Interviewer: The target is a bacterial alpha-D-phosphohexomutase C-terminal domain-containing protein, with this sequence: MLLRRIEEEYGPKGNVTKIDGLSVSFDDWRFNLRKSNTEPVIRLNVESRHNDALMRQKTEELLAKIVR

The starting nanobody, numbered sequentially along its chain, is: QVQLQESGGGLVQAGGSLRLSCAASGGTFSLLAMAWFRQAPGKAREFAAGIGPFGGGTDYEDSVKGRFTISRDNAKNTMYLQMNSLKPEDTAVYYCAADKEITVYPPKKVSYYDYWGKGTQVTVSS

Here is the predicted structure of the unmutated complex.
């Protein structure tokens, strides 16, 4: 399962919440990964504290793992 | 704020080819799922082709598969639609669209896209 696979890799390193899909928070960045119940749509949100390069790096990293 | 501008439309004979371009400015182009929609006269705007972030997944409406190819050049902030073997039924205004959220695969519904260009006319004569 995609969300379970991503949680197994990232969850131990951060603070996990599951209110709306999978959310994991770290000291300087966080992400939320969620699925639509009605369509094959997968949303990813990645945020960082004033560090656009980190946000983009982590977004590309996560997308590569999700698409694989 | 993402701004989109289509170009490359025009008049072409059936069997011909056109390449549409969608230049993007503002925001982070490579992170967005993007799509081409088309609207024939008197019809609803419908999905033609879509492409995921970083050029990930592509998807096509069945009637254009094998004839249209979507691509993106993130260095130039431009998405392309190569349209080959054009038919009169491909006549429409073609719109470039982008999702403001990161969606792994390009959605097919208009409602998922927040940014739109003004459209470019493609007319295919028989």
């Amino acid at each position: 399962m995609l969300l379970r696979r991503i949680e197994e890799e990232y969850g131990p390193k951060g603070n996990v919440t599951k209110i709306d899909g999978l959310s994991v928070s770290f000291d300087d960045w966080r992400f939320n990964l969620r699925k639509s119940n009605t369509e094959p749509v997968i949303r990813l949100n990645v945020e960082s504290r004033h560090n656009d390069a980190l946000m983009r790096q982590k977004t590309e990293e996560l997308l590569a793992k999700i698409v694989r | 704020q993402v701004q989109l501008q289509e170009s490359g439309g025009g008049l072409v004979q059936a069997g011909g080819s056109l390449r549409l371009s969608c230049a993007a400015s503002g925001g982070t182009f490579s992170l967005l799922a993007m799509a081409w929609f088309r609207q024939a006269p008197g019809k609803a705007r419908e999905f033609a082709a879509g492409i995921g972030p970083f050029g990930g997944g592509t998807d096509y409406e069945d009637s254009v598969k094998g004839r249209f190819t979507i691509s993106r050049d993130n260095a130039k902030n431009t998405m392309y639609l190569q349209m080959n073997s054009l038919k009169p039924e491909d006549t429409a205004v073609y719109y470039c669209a982008a999702d403001k959220e990161i969606t792994v695969y390009p959605p097919k519904k208009v409602s998922y896209y927040d940014y739109w260009g003004k459209g470019t006319q493609v007319t295919v004569s028989s």

Designer: Nothing here is measured: the structures are predicted, and each effect is judged from a model's view of the interface.

Interviewer: What does P53->W/D99->T do to the starting design, our first reference?

Designer: The model makes it less likely to bind. In the reference, P53 in CDR2 rests on the target's helical L63, and D99 in CDR3 forms a salt bridge with the target's R43. Tryptophan adds bulk and threonine removes the charge, but the mutant has no reliable pose to show which matters.

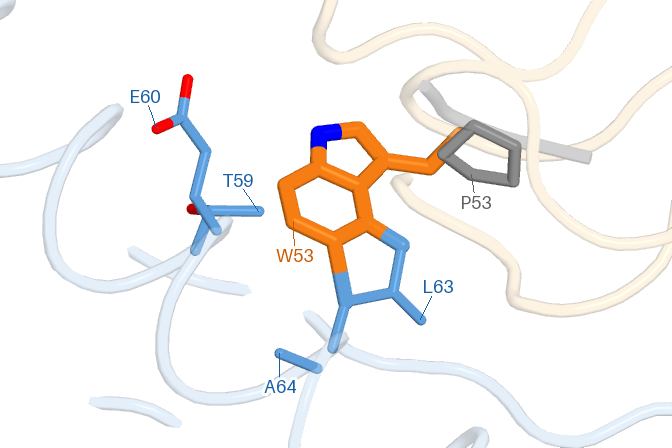
P53->W near target T59, E60, L63 and A64, with the old side chain gray, the new one orange and target residues blue. The close-ups each come from a single predicted structure, whose polar contacts are dashed; the text follows the consensus of the predictions, so the two can differ.

Interviewer: And D99->W/I102->V/V104->L, all in CDR3?

Designer: Also less likely to bind, by the model. The reference's I102 and V104 make backbone hydrogen bonds to the target's strand residues L44 and I42, while their side chains reach its helix at T59, L63 and I66. The mutant reshapes both and removes D99's charge, and its placement is uncertain.

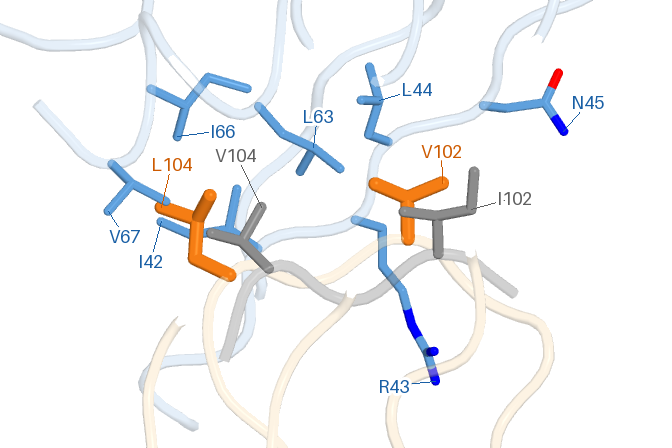
I102->V/V104->L laid onto the reference pose, beside target I42, R43, L44 and L63.

Interviewer: How about F54->L/P107->R/Y112->K?

Designer: Predicted binding becomes less likely. F54 lies against the target's E60 and L63, P107 only grazes its V41, and Y112 covers its E39, V41 and R43, hydrogen bonding to E39. Two aromatic rings go and two positive charges arrive, with no dependable pose to separate their effects.

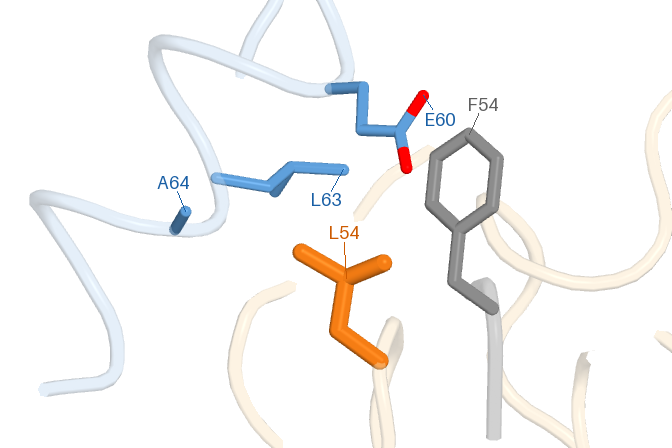
F54->L beside target E60, L63 and A64.

Interviewer: What about I102->V/V104->L, leaving D99 alone?

Designer: The model again finds binding less likely, so this pair is unfavorable even without the tryptophan. Both side chains stay hydrophobic, which suggests shape matters along the target's strand. Leucine branches farther from the backbone than valine and may fit poorly by I42 and I66, though no trustworthy pose confirms it.

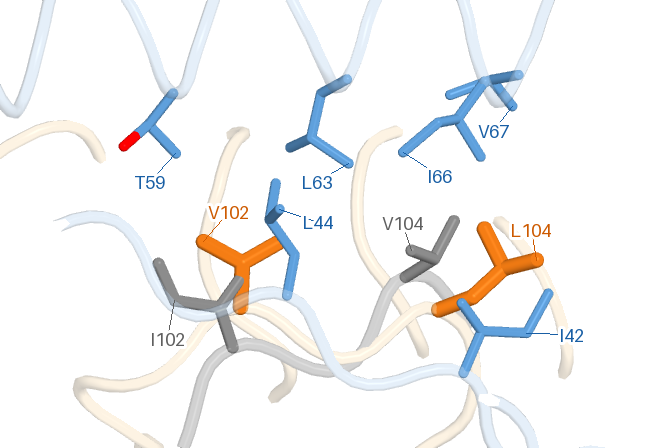
I102->V/V104->L among target I42, L44, L63 and I66.

Interviewer: And Y112->H alone?

Designer: It is about as likely to bind as the reference, by the model. Histidine keeps a ring and can hydrogen bond, so it might replace tyrosine at the target's E39, but the pose is too uncertain to tell. The reference stays.

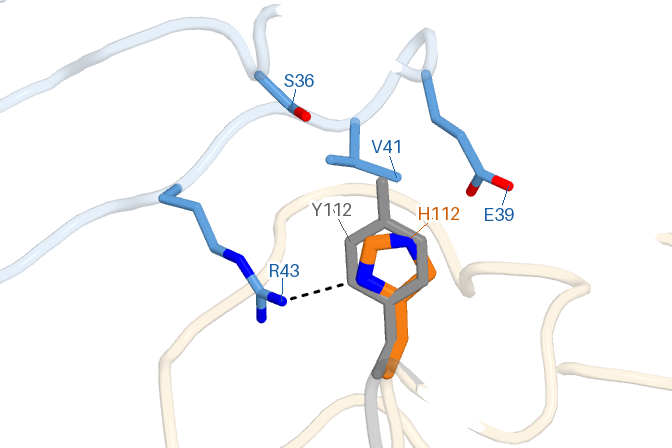
Y112->H near target S36, E39, V41 and R43.

Interviewer: What happens with E101->M?

Designer: The predicted chance of binding falls. E101 in CDR3 forms salt bridges with the target's R34 and R43, which neutral methionine cannot do. I infer that the charge helps in this reference, although the mutant cannot be placed with confidence.

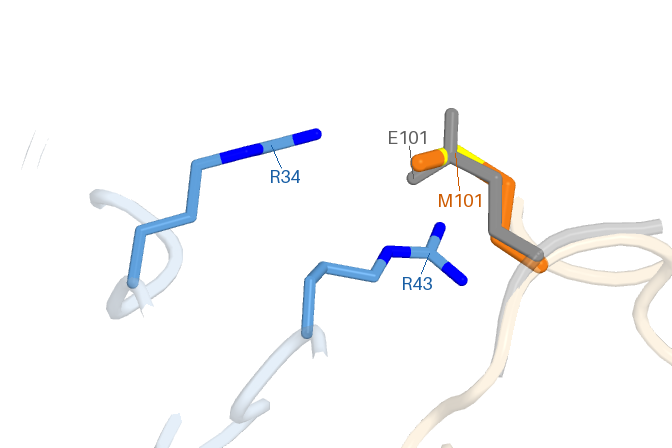
E101->M beside target R34 and R43.

Interviewer: What about I102->V/Y105->P?

Designer: This mutant is more likely to bind, by the model, and becomes the reference. V102 keeps the backbone bond to the target's L44 and touches L44 and L63, though no longer T59. Y105 only brushed the target's I42 and V67, whereas P105 sits against its V41. The binder's K108 gains a backbone hydrogen bond to target E39, while V104 loses its packing on I42 and I66. Proline may steady the loop, but neither mutation is tested alone. Since V102 is acceptable here, suspicion for the earlier pair shifts toward L104.

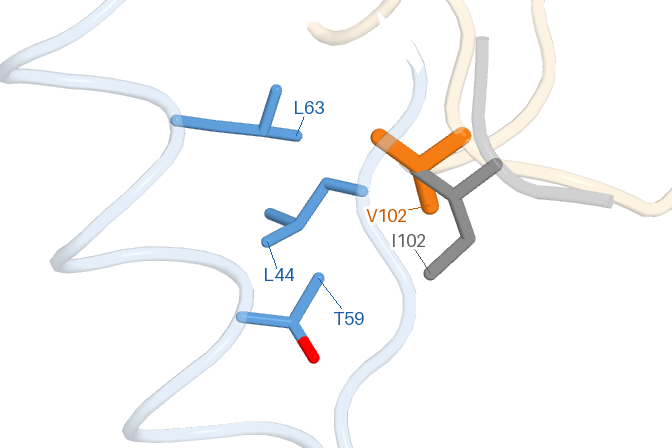
I102->V beside target L44, T59 and L63.

Interviewer: On that background, what does T28->N/K109->R/Y112->S do?

Designer: Binding becomes more likely again in the model, and all three carry forward. In CDR1, T28 hardly reached the target's R56, while N28 lies against it and hydrogen bonds to it. R109 adds a backbone hydrogen bond to target E39. Y112 had come to bond with the target's S36 and T38, and the smaller S112 bonds to E39 instead. V102 regains target T59, and E101 stops packing on R43. The new polar contacts plausibly help, but I cannot divide the credit.

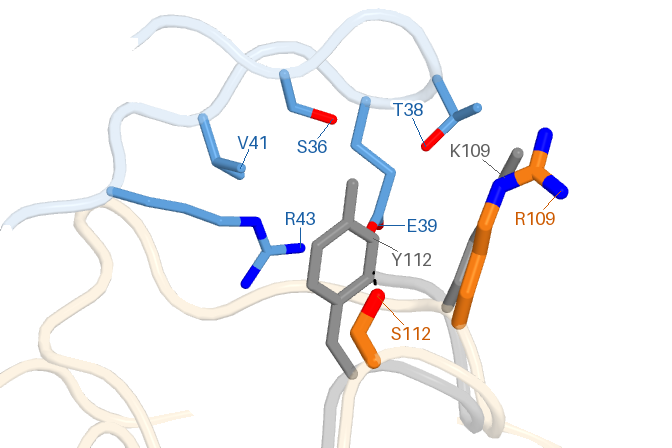
Y112->S/K109->R near target S36, T38, E39 and R43.

Interviewer: And P107->H/S112->Y?

Designer: The model rates it less likely to bind. H107 presses on the target's E39, which proline only skimmed, and the restored tyrosine bonds to T38 rather than E39. Farther off, the binder's L31 and F54 gain helix contacts, but F54 leaves target L63, and the salt bridges from D99 to target R43 and E101 to target R34 disappear. Bulk beside this target loop may shift the whole binder.

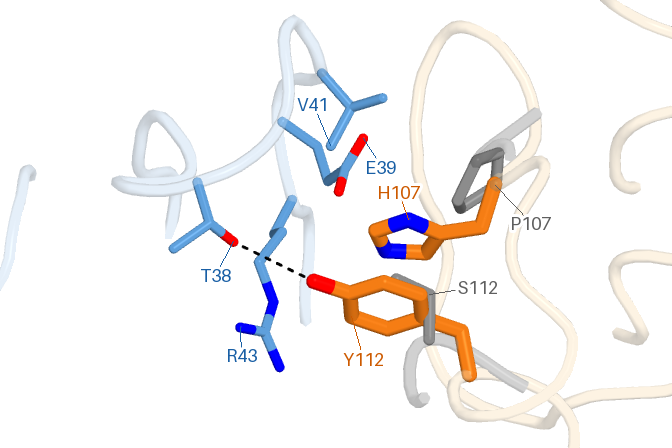
S112->Y/P107->H near target T38, E39, V41 and R43.

Interviewer: What does F54->W do?

Designer: It leaves the predicted likelihood of binding about the same, so F54 stays. Tryptophan holds the target's L63 but not E60, and V102 loses target T59. The larger ring seems tolerated on this helix without adding anything.

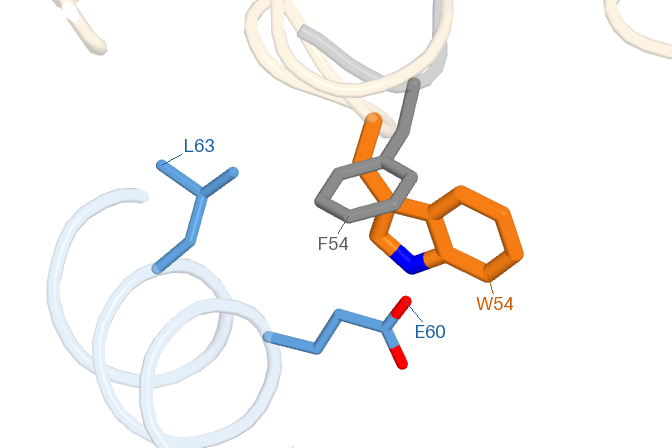
F54->W beside target E60 and L63.

Interviewer: How does P53->Y/E101->S fare?

Designer: It comes out less likely to bind in the model. Y53 touches the target's L63, just as proline does. S101 trades the salt bridges with target R34 and R43 for a hydrogen bond to N45. S112 gains a bond to target R43, and V102 loses T59. The missing charge would fit the methionine result, but the tyrosine could contribute too.

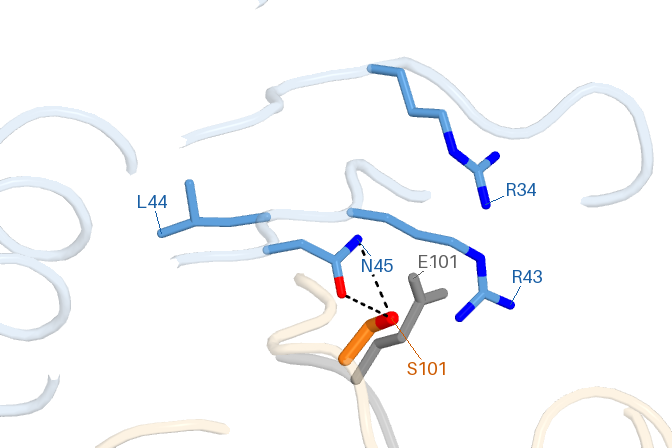
E101->S near target R34, R43, L44 and N45.

Interviewer: And F54->I/T103->L?

Designer: By the model, binding is less likely. I54 still meets the target's E60 and L63. L103 lies on the target's V41 and R43 as threonine does, but has no hydroxyl to hydrogen bond with R43. N28 also loses its bond to target R56, and V102 its contact with T59. The cost could lie in those losses or in giving up the ring at 54.

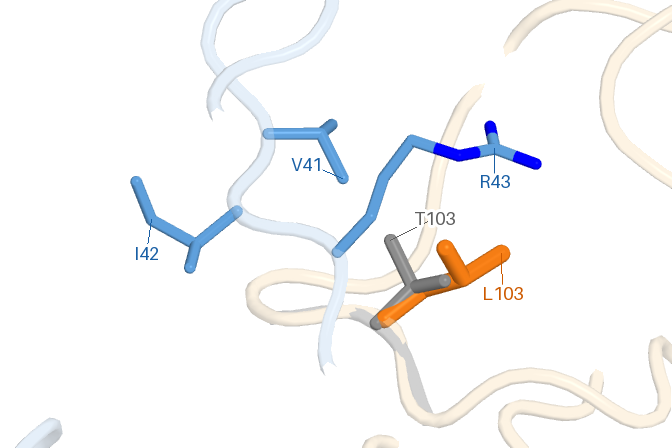
T103->L beside target V41, I42 and R43.

Interviewer: What about reversing a charge, with D99->R?

Designer: That makes binding more likely, by the model, and gives a new reference. Aspartate paired with the target's R43, whereas arginine forms a salt bridge with its E39, despite lying near R43's like charge. F54 gains target T59. Several polar links go: E101 to target R34, T103 to R43, and K108 to E39. This single mutation earns the credit, and I infer that reaching E39 outweighs those losses.

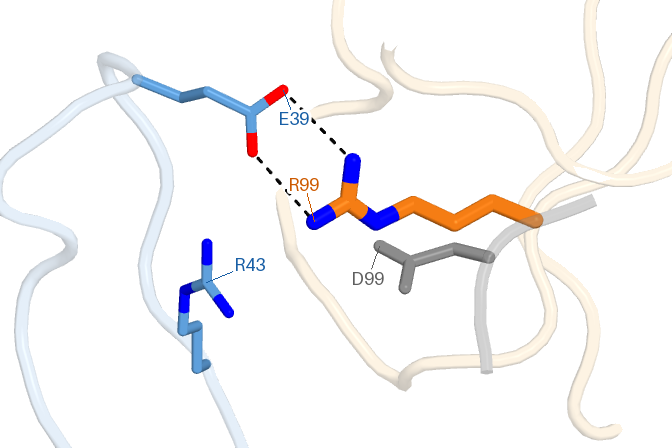
D99->R near target E39 and R43.

Interviewer: What does L31->F/V102->L/S112->H do?

Designer: The model finds it far less likely to bind. F31 in CDR1 touches the same target residues as leucine, M55, R56 and T59. L102 keeps the backbone bond and the contacts with target L44 and L63, but loses T59. H112 still bonds to target E39 and now leans on it too. All three side chains grow, so crowding is possible, but the contacts do not explain so large a drop.

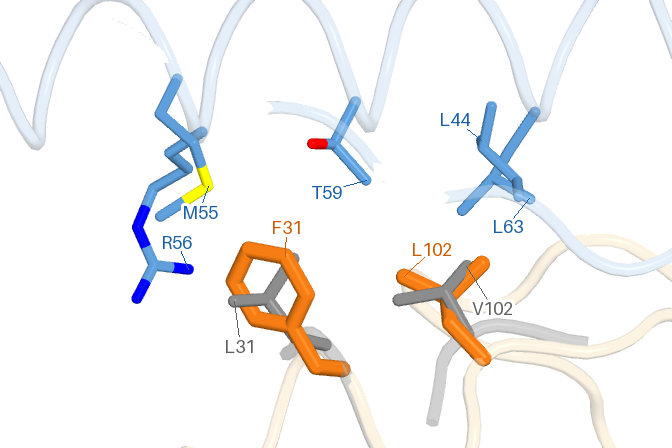
V102->L/L31->F near target L44, M55, T59 and L63.

Interviewer: And G56->N/E101->S/V104->I?

Designer: Its predicted chance of binding is essentially unchanged, and the reference stays. In CDR2, N56 reaches the target's L63 and V67, where glycine only grazed V67. I104 keeps its backbone bond to target I42 and shifts its packing from V67 to L63 and I66. S101 gives up the salt bridge with target R43, and T103 stops packing there. Gains may offset losses, or E101 may matter less now that its link to R34 is gone.

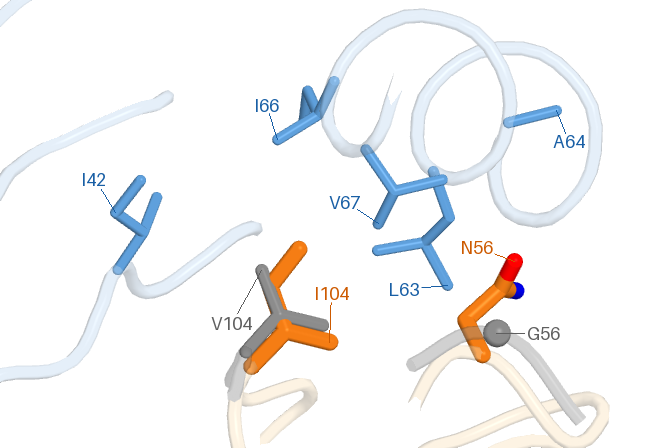
V104->I/G56->N near target I42, L63, I66 and V67.

Interviewer: How about R99->I/P105->A?

Designer: Binding is far less likely, by the model. Isoleucine cannot make R99's salt bridge with the target's E39, and alanine lacks the rigid ring that P105 sets against its V41. Either loss could matter, and no convincing pose emerges.

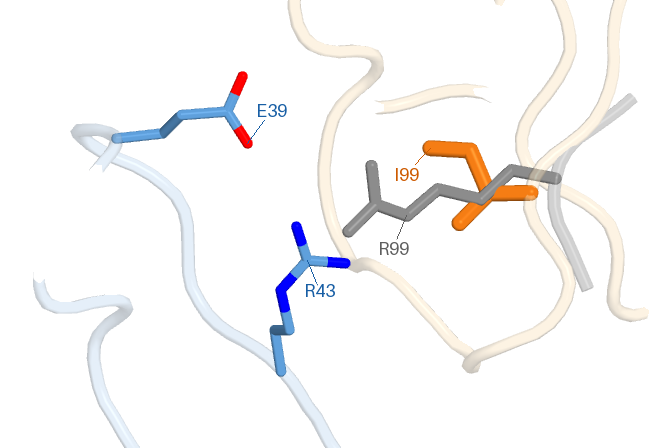
R99->I near target E39 and R43.

Interviewer: And P53->M/F54->I/V104->L?

Designer: The modelled likelihood of binding drops sharply, and the pose is again unreliable. In the reference, P53 and F54 cover the target's L63, F54 also reaches T59 and E60, and V104 touches V67. Every mutant that replaces P53 or carries I54 or L104 has fared worse, but always with other mutations present.

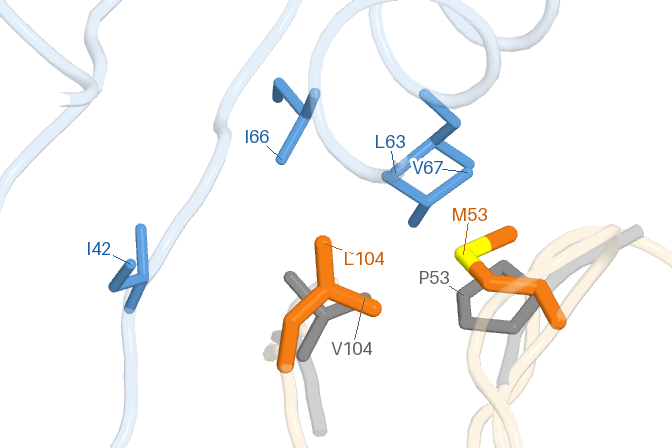
V104->L/P53->M near target I42, L63, I66 and V67.

Interviewer: What does G56->P do?

Designer: The model makes this mutant more likely to bind, and it becomes the reference. The binder's P56 rests against the target's V67, which glycine scarcely reached, and F54 gains contact with the target's R56. Proline probably supplies some hydrophobic surface while stiffening CDR2.

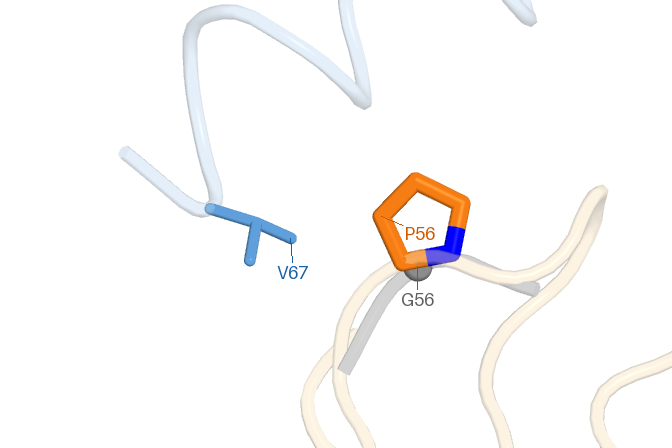
G56->P beside target V67.

Interviewer: Which design is best overall?

Designer: That one, carrying T28->N/G56->P/D99->R/I102->V/Y105->P/K109->R/Y112->S. By the model it is far more likely to bind than the start, and its predicted interface is confident. Its sequence is: QVQLQESGGGLVQAGGSLRLSCAASGGNFSLLAMAWFRQAPGKAREFAAGIGPFGPGTDYEDSVKGRFTISRDNAKNTMYLQMNSLKPEDTAVYYCAARKEVTVPPPKRVSSYDYWGKGTQVTVSS

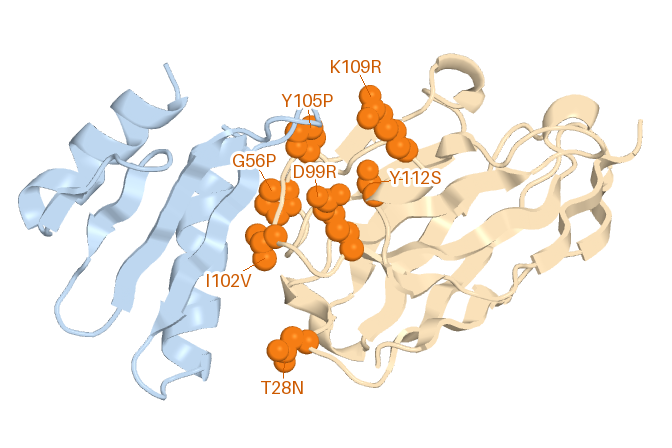
The final complex, with the target pale blue, the binder pale orange and side chains that differ from the start as orange spheres.

Interviewer: So what does this target want from a binder?

Designer: The predictions favor a CDR3 that pairs backbone to backbone with the target's I42 and L44, through hydrophobic, beta-branched residues at binder positions 102 and 104. Between them, T103 lies over the target's V41, I42 and R43, and P105 also covers V41.

Along the target's helix, they favor L31 on M55 and T59, P53 and an aromatic residue at 54 on L63, and P56 on V67. On the polar side, they favor R99 and a small hydrogen-bonding residue at 112 facing the target's E39, with E101 facing its R43, though that glutamate can be replaced alongside other changes. N28 and R109 come along without being prominent in the final interface.

The predictions argue against methionine at 101 and, more tentatively because these changes come in groups, against leucine at 102 or 104, replacing P53 or P105, removing the ring at 54 or the charge at 99, and adding bulk at 31 or 107.